The target was a thioesterase from Gammaproteobacteria.

Target sequence: MDALGHLNNVVYYRYAETARIHYLEKLGMFNKQSFLVLAQASCKYILPVVYPETLQIGVRCKKIGTTSIVFEYLFYSQQQQKTVATAQAVVVNLDKETNKSKPWSEQQRQDVFALEQTVNHIPEH

Starting nanobody, numbered sequentially along the chain: EVQLAESGGGLVEPGGSLRLSCAASGRDFSRLIMGWGRQAPGKQRELVATITPSGTTKYVDSVKGRFTISRDNAKNTVYLQMNSLKPEDTAVYYCNAFYTSGTPYFFISWGQGTQVTVSS

This is the structural model for those sequences.
């Protein structure tokens, strides 16, 4: 918490990272030949969050490009019964040896669309 | 909503072992990706281990070979077996779940945590 008892902005990015990692683990996207790099992140703070509040973090794929995914997040306060923040993050698939961007495989792309279809969502592509 | 309750933390000597448990309720446990994270005093929360519904596991490098995550779908419980414990493993350990809730988003929940202290 910051000096005013509000949730520190850095904590939102940490929650988003955890949610993103779980999303990617569900799709089995980590491997020894590549790694994912956070290229951009942003957060929009809608309502202040004070201690103690319980937040739920929602994540989805907003857009899947050739070598990147844009993740979209919402942070929902159980105490306020409202979305208190939103965020986006861009991750890039890199080849571990060359540090060059690496396309998602056809299977990885299909797995993203199949997962998102379970919540009636079609990522931009 | 997924409710998570951790147990099994405590004080242990270096080289010792502990088994953490996390009971889950509120959603079909067999479809959840479960995990364990930890937060040491003054440090950022880090993911420690994950286990998929099919049983595939992943670990952060600092615990590979020492920690084992497992799940018992009949008991709606995930476990973290921690062996060869070191002082740097001292942290609050909490479990987490990845789930859906009828919106076009996938949600993660965290438990309240259980303290693990490794010292002489």
């Amino acid at each position: 918490m910051d000096a005013l008892g509000h949730l520190n902005n850095v904590v939102y990015y940490r929650y988003a990272e955890t949610a993103r990692i779980h999303y990617l683990e569900k799709l089995g996207m980590f491997n020894k030949q590549s790694f994912l790099v956070l290229a951009q992140a942003s957060c929009k703070y809608i309502l202040p969050v004070v201690y103690p509040e319980t937040l739920q973090i929602g994540v989805r794929c907003k857009k899947i490009g050739t070598t990147s995914i844009v993740f979209e997040y919402l942070f929902y306060s159980q105490q306020q019964q409202k979305t208190v923040a939103t965020a986006q993050a861009v991750v890039v698939n890199l080849d571990k040896e060359t540090n060059k961007s690496k396309p998602w495989s056809e299977q990885q792309r299909q797995d993203v669309f199949a997962l998102e279809q379970t919540v009636n969502h079609i990522p931009e592509h | 909503e997924v409710q998570l309750a951790e147990s099994g933390g405590g004080l242990v000597e270096p080289g010792g072992s502990l088994r953490l448990s996390c009971a889950a309720s509120g959603r079909d446990f067999s479809r959840l990706i479960m995990g364990w994270g930890r937060q040491a005093p003054g440090k950022q929360r880090e993911l420690v281990a994950t286990i998929t519904p099919s049983g595939t596991t992943k670990y952060v490098d600092s615990v590979k070979g020492r920690f084992t995550i497992s799940r018992d779908n009949a008991k709606n419980t995930v476990y973290l077996q921690m062996n060869s414990l070191k002082p740097e493993d001292t942290a609050v350990y909490y479990c987490n779940a990845f789930y859906t809730s009828g919106t076009p988003y996938f949600f993660i929940s965290w438990g309240q945590g259980t303290q693990v202290t490794v010292s002489s």

All structures and effects described here came from computer predictions, with nothing measured in a laboratory.

The first design, N96Q+I108R in the nanobody's CDR3, was predicted to bind worse than the start. N96 had hydrogen-bonded to target helix residue H22, while I108 had rested against target T18, A19 and H22 and made a backbone hydrogen bond with target strand residue I57. The variant could not be placed reliably. Burying a charged arginine may have been costly, but the longer glutamine could also have contributed.

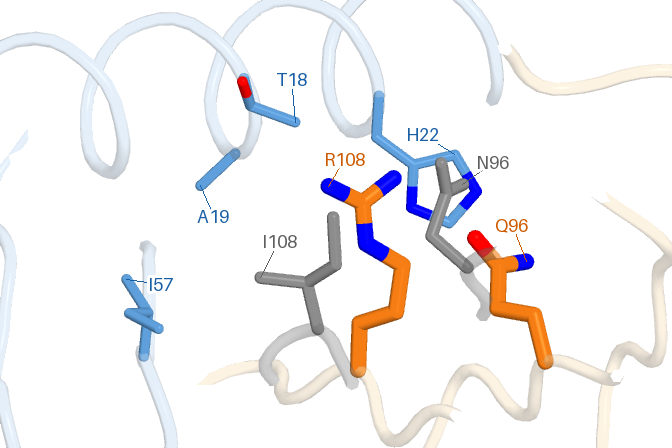
N96Q and I108R near target T18, A19, H22 and I57, with old side chains gray, new ones orange and target residues blue. Dashes in these pictures mark polar contacts in a single prediction; only those that persist from model to model count as bonds in the text.

N96Y+F98W, also in CDR3, increased predicted affinity. Y96 gave up the hydrogen bond to target H22 but lay against both H22 and T18, and W98 kept the phenylalanine's contacts with target H22, Y23 and K26. Larger rings plausibly covered this helix more fully, although neither mutation could be credited alone. Both were carried into the running best.

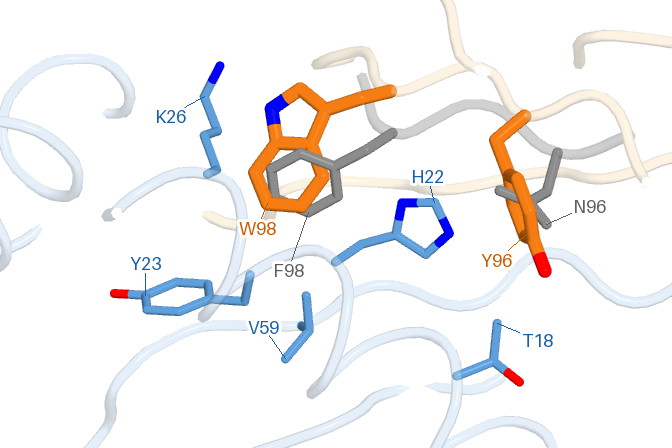
N96Y and F98W beside target T18, H22, Y23, K26 and V59.

With Y99Q+P104V in CDR3, the modelled interface deteriorated sharply. In the running best, Y99 hydrogen-bonded to target Q56, and P104 touched target H121 while its backbone bonded to target R60. No dependable pose emerged for the variant. Proline restricts the backbone, so replacing it may have loosened the loop, and glutamine may not have reached the tyrosine's partner.

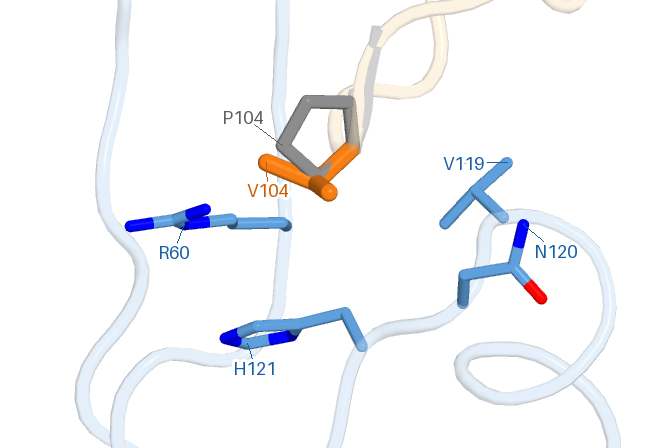
P104V near target R60, V119, N120 and H121.

The CDR3 pair Y105W+I108L was expected to help. Y105 had lain across target strand residues G58, V59, R60, E72 and L74, and tryptophan kept these and added Y73. A broad ring probably suited the open surface left by G58, which has no side chain. L108 preserved the backbone bond to target I57 and the contacts with A19 and H22, and also reached T18. Although the nanobody's F107 and W110 lost some packing, this design became the running best.

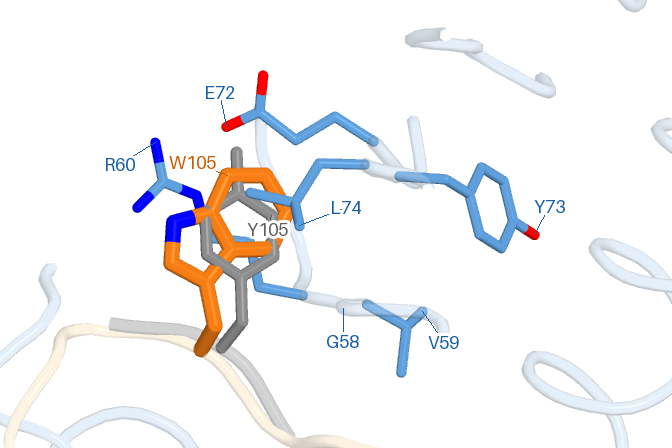
Y105W against target G58, V59, R60, E72, Y73 and L74.

Y96Q+F107D, both in CDR3, was predicted to bind far worse. Y96 had covered target T18 and H22, and F107 had sat over target G58. The variant had no trustworthy pose, leaving its contacts unknown. Two rings had become smaller polar groups, and aspartate in particular would pay heavily for shedding water against an uncharged surface.

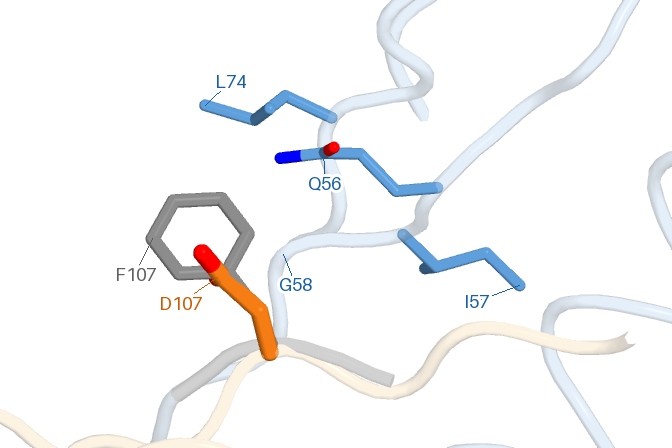
F107D, laid onto the earlier design's pose, near target Q56, I57, G58 and L74.

Predicted affinity decreased steeply with Y99E+S109I in CDR3. Glutamate lost the tyrosine's hydrogen bond to target Q56 and found no lasting partner. I109 packed against Q56, which serine had only grazed, but its side chain could not hydrogen-bond. The loss of a polar link to this strand may have mattered, though a few contacts elsewhere also shifted.

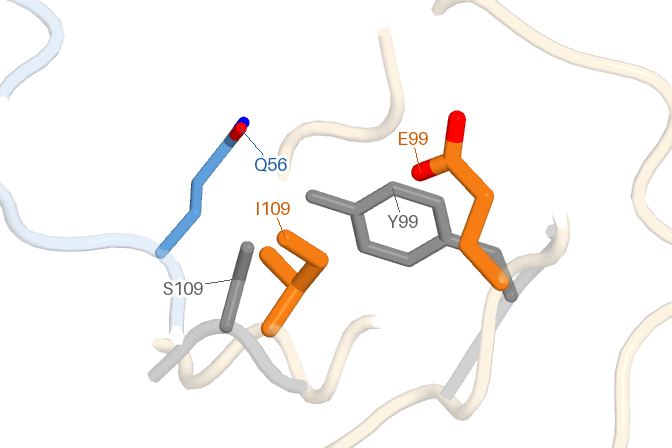
Y99E and S109I around target Q56.

The CDR3 mutations Y96A+F107L were expected to hurt badly. Alanine no longer held target T18 and H22, and leucine only brushed target Q56, I57 and G58, where phenylalanine had packed against G58. The nanobody's W98 also came away from target Y23 and K26. Removing both rings seemed to weaken the fit to helix and strand together, despite some new contacts outside CDR3.

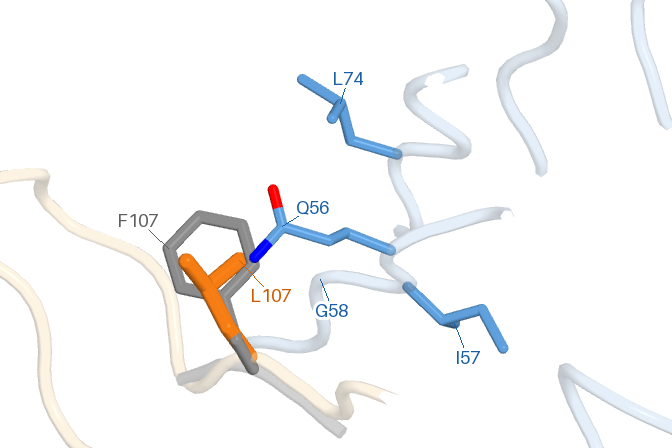
F107L near target Q56, I57, G58 and L74.

Y99D+L108S, again in CDR3, made the modelled interface deteriorate greatly. Aspartate did not maintain the bond to target Q56. S108 kept the backbone pairing with target I57 and added a hydrogen bond to that same backbone, but it gave up leucine's packing on target T18, A19 and H22. An extra polar bond was apparently too little to offset the two losses.

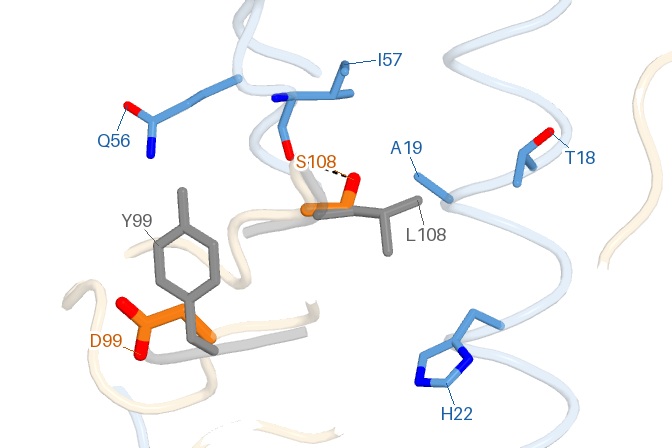
Y99D and L108S among target T18, A19, H22, Q56 and I57.

P104F+L106 substitution F106L, both in CDR3, gave a design predicted to bind much worse. F104 traded proline's backbone bond with target R60 for one with V119, and touched N120 as well as H121. L106 kept the backbone bond to target V59 and the contacts with Y23, L115 and V119, but lost E116. These modest changes did not fully explain so large a drop, although a less rigid loop and a less well filled hydrophobic site were both plausible.

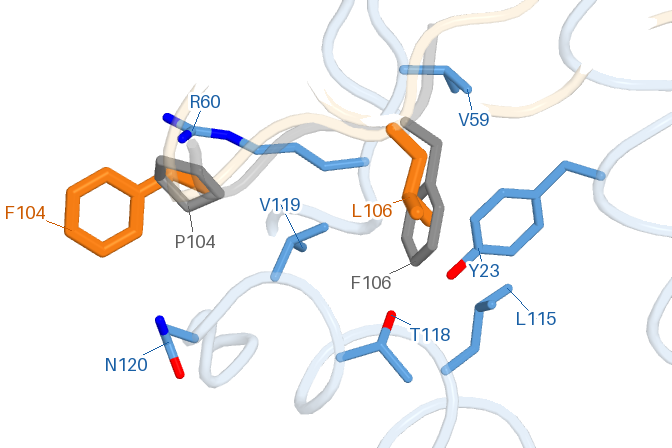
P104F and F106L near target Y23, V59, R60, L115, T118, V119 and N120.

For Y99V+L108W in CDR3, predicted affinity decreased by a wide margin. Valine could not replace the hydrogen bond to target Q56. W108 kept the backbone bond to target I57 and packed on T18, A19 and I57, but left H22, while the nanobody's Y96 lost target T18 and W98 lost target V59. Tryptophan may have crowded its neighbours, though the missing Y99 was an equally possible cause.

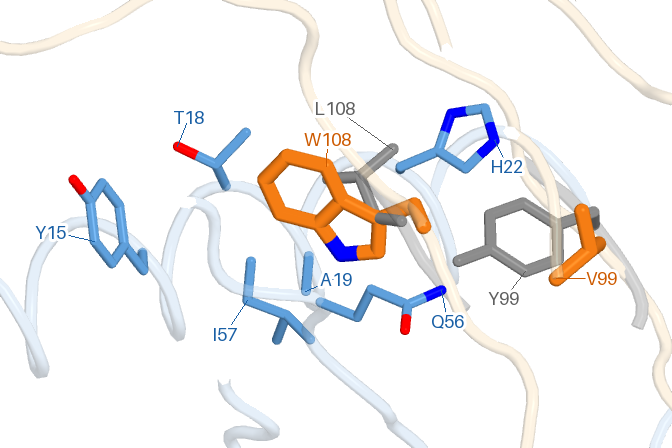
Y99V and L108W among target Y15, T18, A19, H22, Q56 and I57.

The modelled interface deteriorated severely with the adjacent CDR3 mutations F106G+F107Q. F106 had nestled among target Y23, L115, E116 and V119 with its backbone bonded to V59, and F107 had covered target G58. The variant's position on the target was uncertain. Losing both rings probably stripped away much of the hydrophobic contact, and glycine would also have made this stretch more flexible.

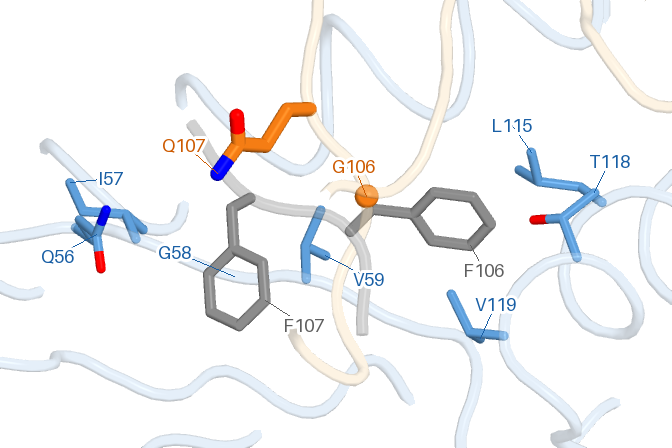
F106G and F107Q near target Q56, I57, G58, V59, L115, T118 and V119.

Y96N+W105F in CDR3 was expected to hurt considerably. The restored asparagine made only faint contact with target H22, whereas tyrosine had packed on both H22 and T18. F105 touched the same target strand residues as tryptophan. The contacts therefore pointed toward position 96, although a smaller ring at 105 could have covered the same residues less well.

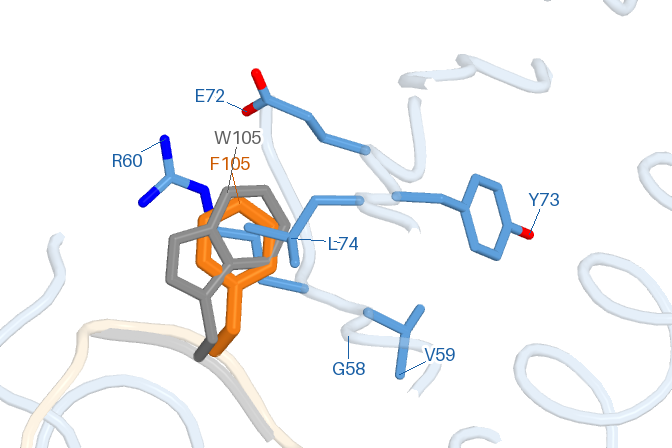
W105F against target G58, V59, R60, E72, Y73 and L74.

T50Y+W98F, pairing a CDR2 mutation with a CDR3 reversion, was predicted to bind better. T50 had made no persistent contact, but tyrosine reached target I21, H22 and E25 and hydrogen-bonded to E25, using both its ring and its hydroxyl. F98 kept tryptophan's contacts with target H22, Y23, K26 and V59 and added A19. The new CDR2 contacts were a likely source of the gain, but the mutations were not tested separately. Both entered the running best.

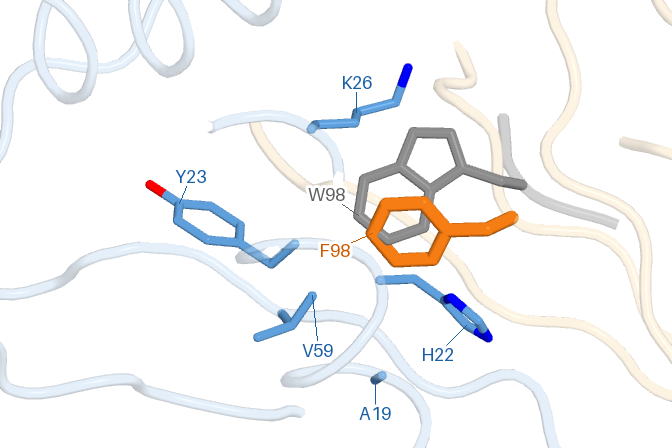
W98F beside target A19, H22, Y23, K26 and V59.

A large decrease in predicted affinity followed W105I+F107Y in CDR3. Isoleucine still touched target G58, V59, R60 and L74 but lost E72 and Y73, suggesting that it was too compact to span the strands. Y107 stayed over target G58 and exchanged I57 for Q56. Its added hydroxyl gained no hydrogen bond to the target.

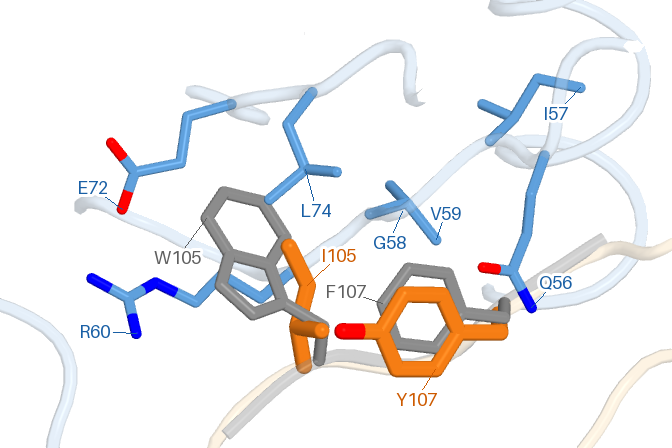
W105I and F107Y near target Q56, I57, G58, V59, R60, E72 and L74.

L108R+S109T in CDR3 was predicted to bind far worse. In the running best, S109 hydrogen-bonded to target Q56, and threonine preserved that bond. R108 retained the backbone pairing with target I57 and the contact with T18, but lost leucine's packing on A19 and I57. Arginine was the likelier cause, since it brought a charge into a largely nonpolar spot.

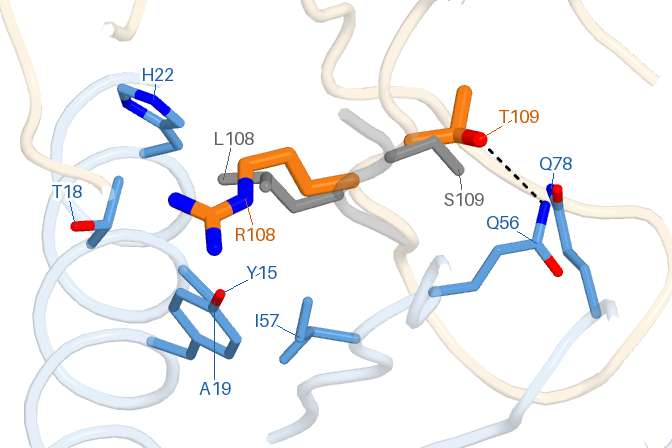
L108R and S109T among target Y15, T18, A19, H22, Q56, I57 and Q78.

The best design overall was the one produced by T50Y+W98F. It differed from the start by T50Y+N96Y+Y105W+I108L, had a confidently modelled interface and was predicted to bind far better.

Final nanobody sequence: EVQLAESGGGLVEPGGSLRLSCAASGRDFSRLIMGWGRQAPGKQRELVAYITPSGTTKYVDSVKGRFTISRDNAKNTVYLQMNSLKPEDTAVYYCYAFYTSGTPWFFLSWGQGTQVTVSS

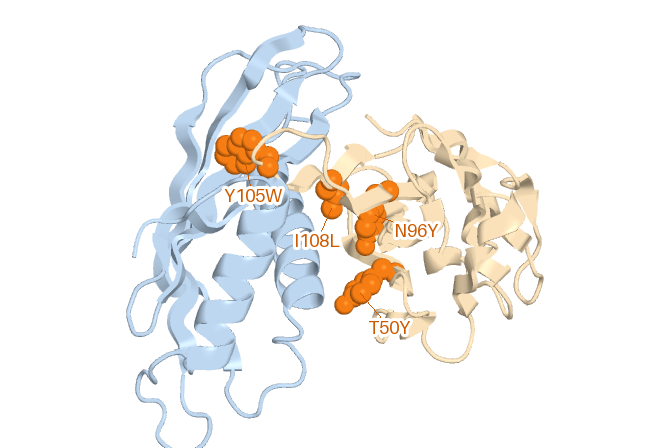
The final complex, with the target pale blue, the nanobody pale orange and side chains that differ from the start as orange spheres.

Overall, the predictions favored a CDR3 that paired with the target's strand, through backbone bonds from nanobody positions 106 and 108 to target V59 and I57, with hydrophobic side chains on either side. They favored a broad tryptophan at 105 across the strands, phenylalanine at 106 against target Y23, L115 and V119, phenylalanine at 107 over target G58, and a medium aliphatic residue such as leucine at 108 beside target T18 and A19. Around target H22, they preferred tyrosines at nanobody positions 50 and 96, the former also bonding to target E25, and accepted either phenylalanine or tryptophan at 98.

Every design that replaced the nanobody's Y99, a partner of target Q56, or its P104 was predicted to bind far worse. The predictions also went against charges at 107 or 108, a very small or very bulky residue at 108, and smaller side chains in place of the rings at 96 and 105 to 107. Because mutations always came in pairs, these preferences remained inferences about individual positions.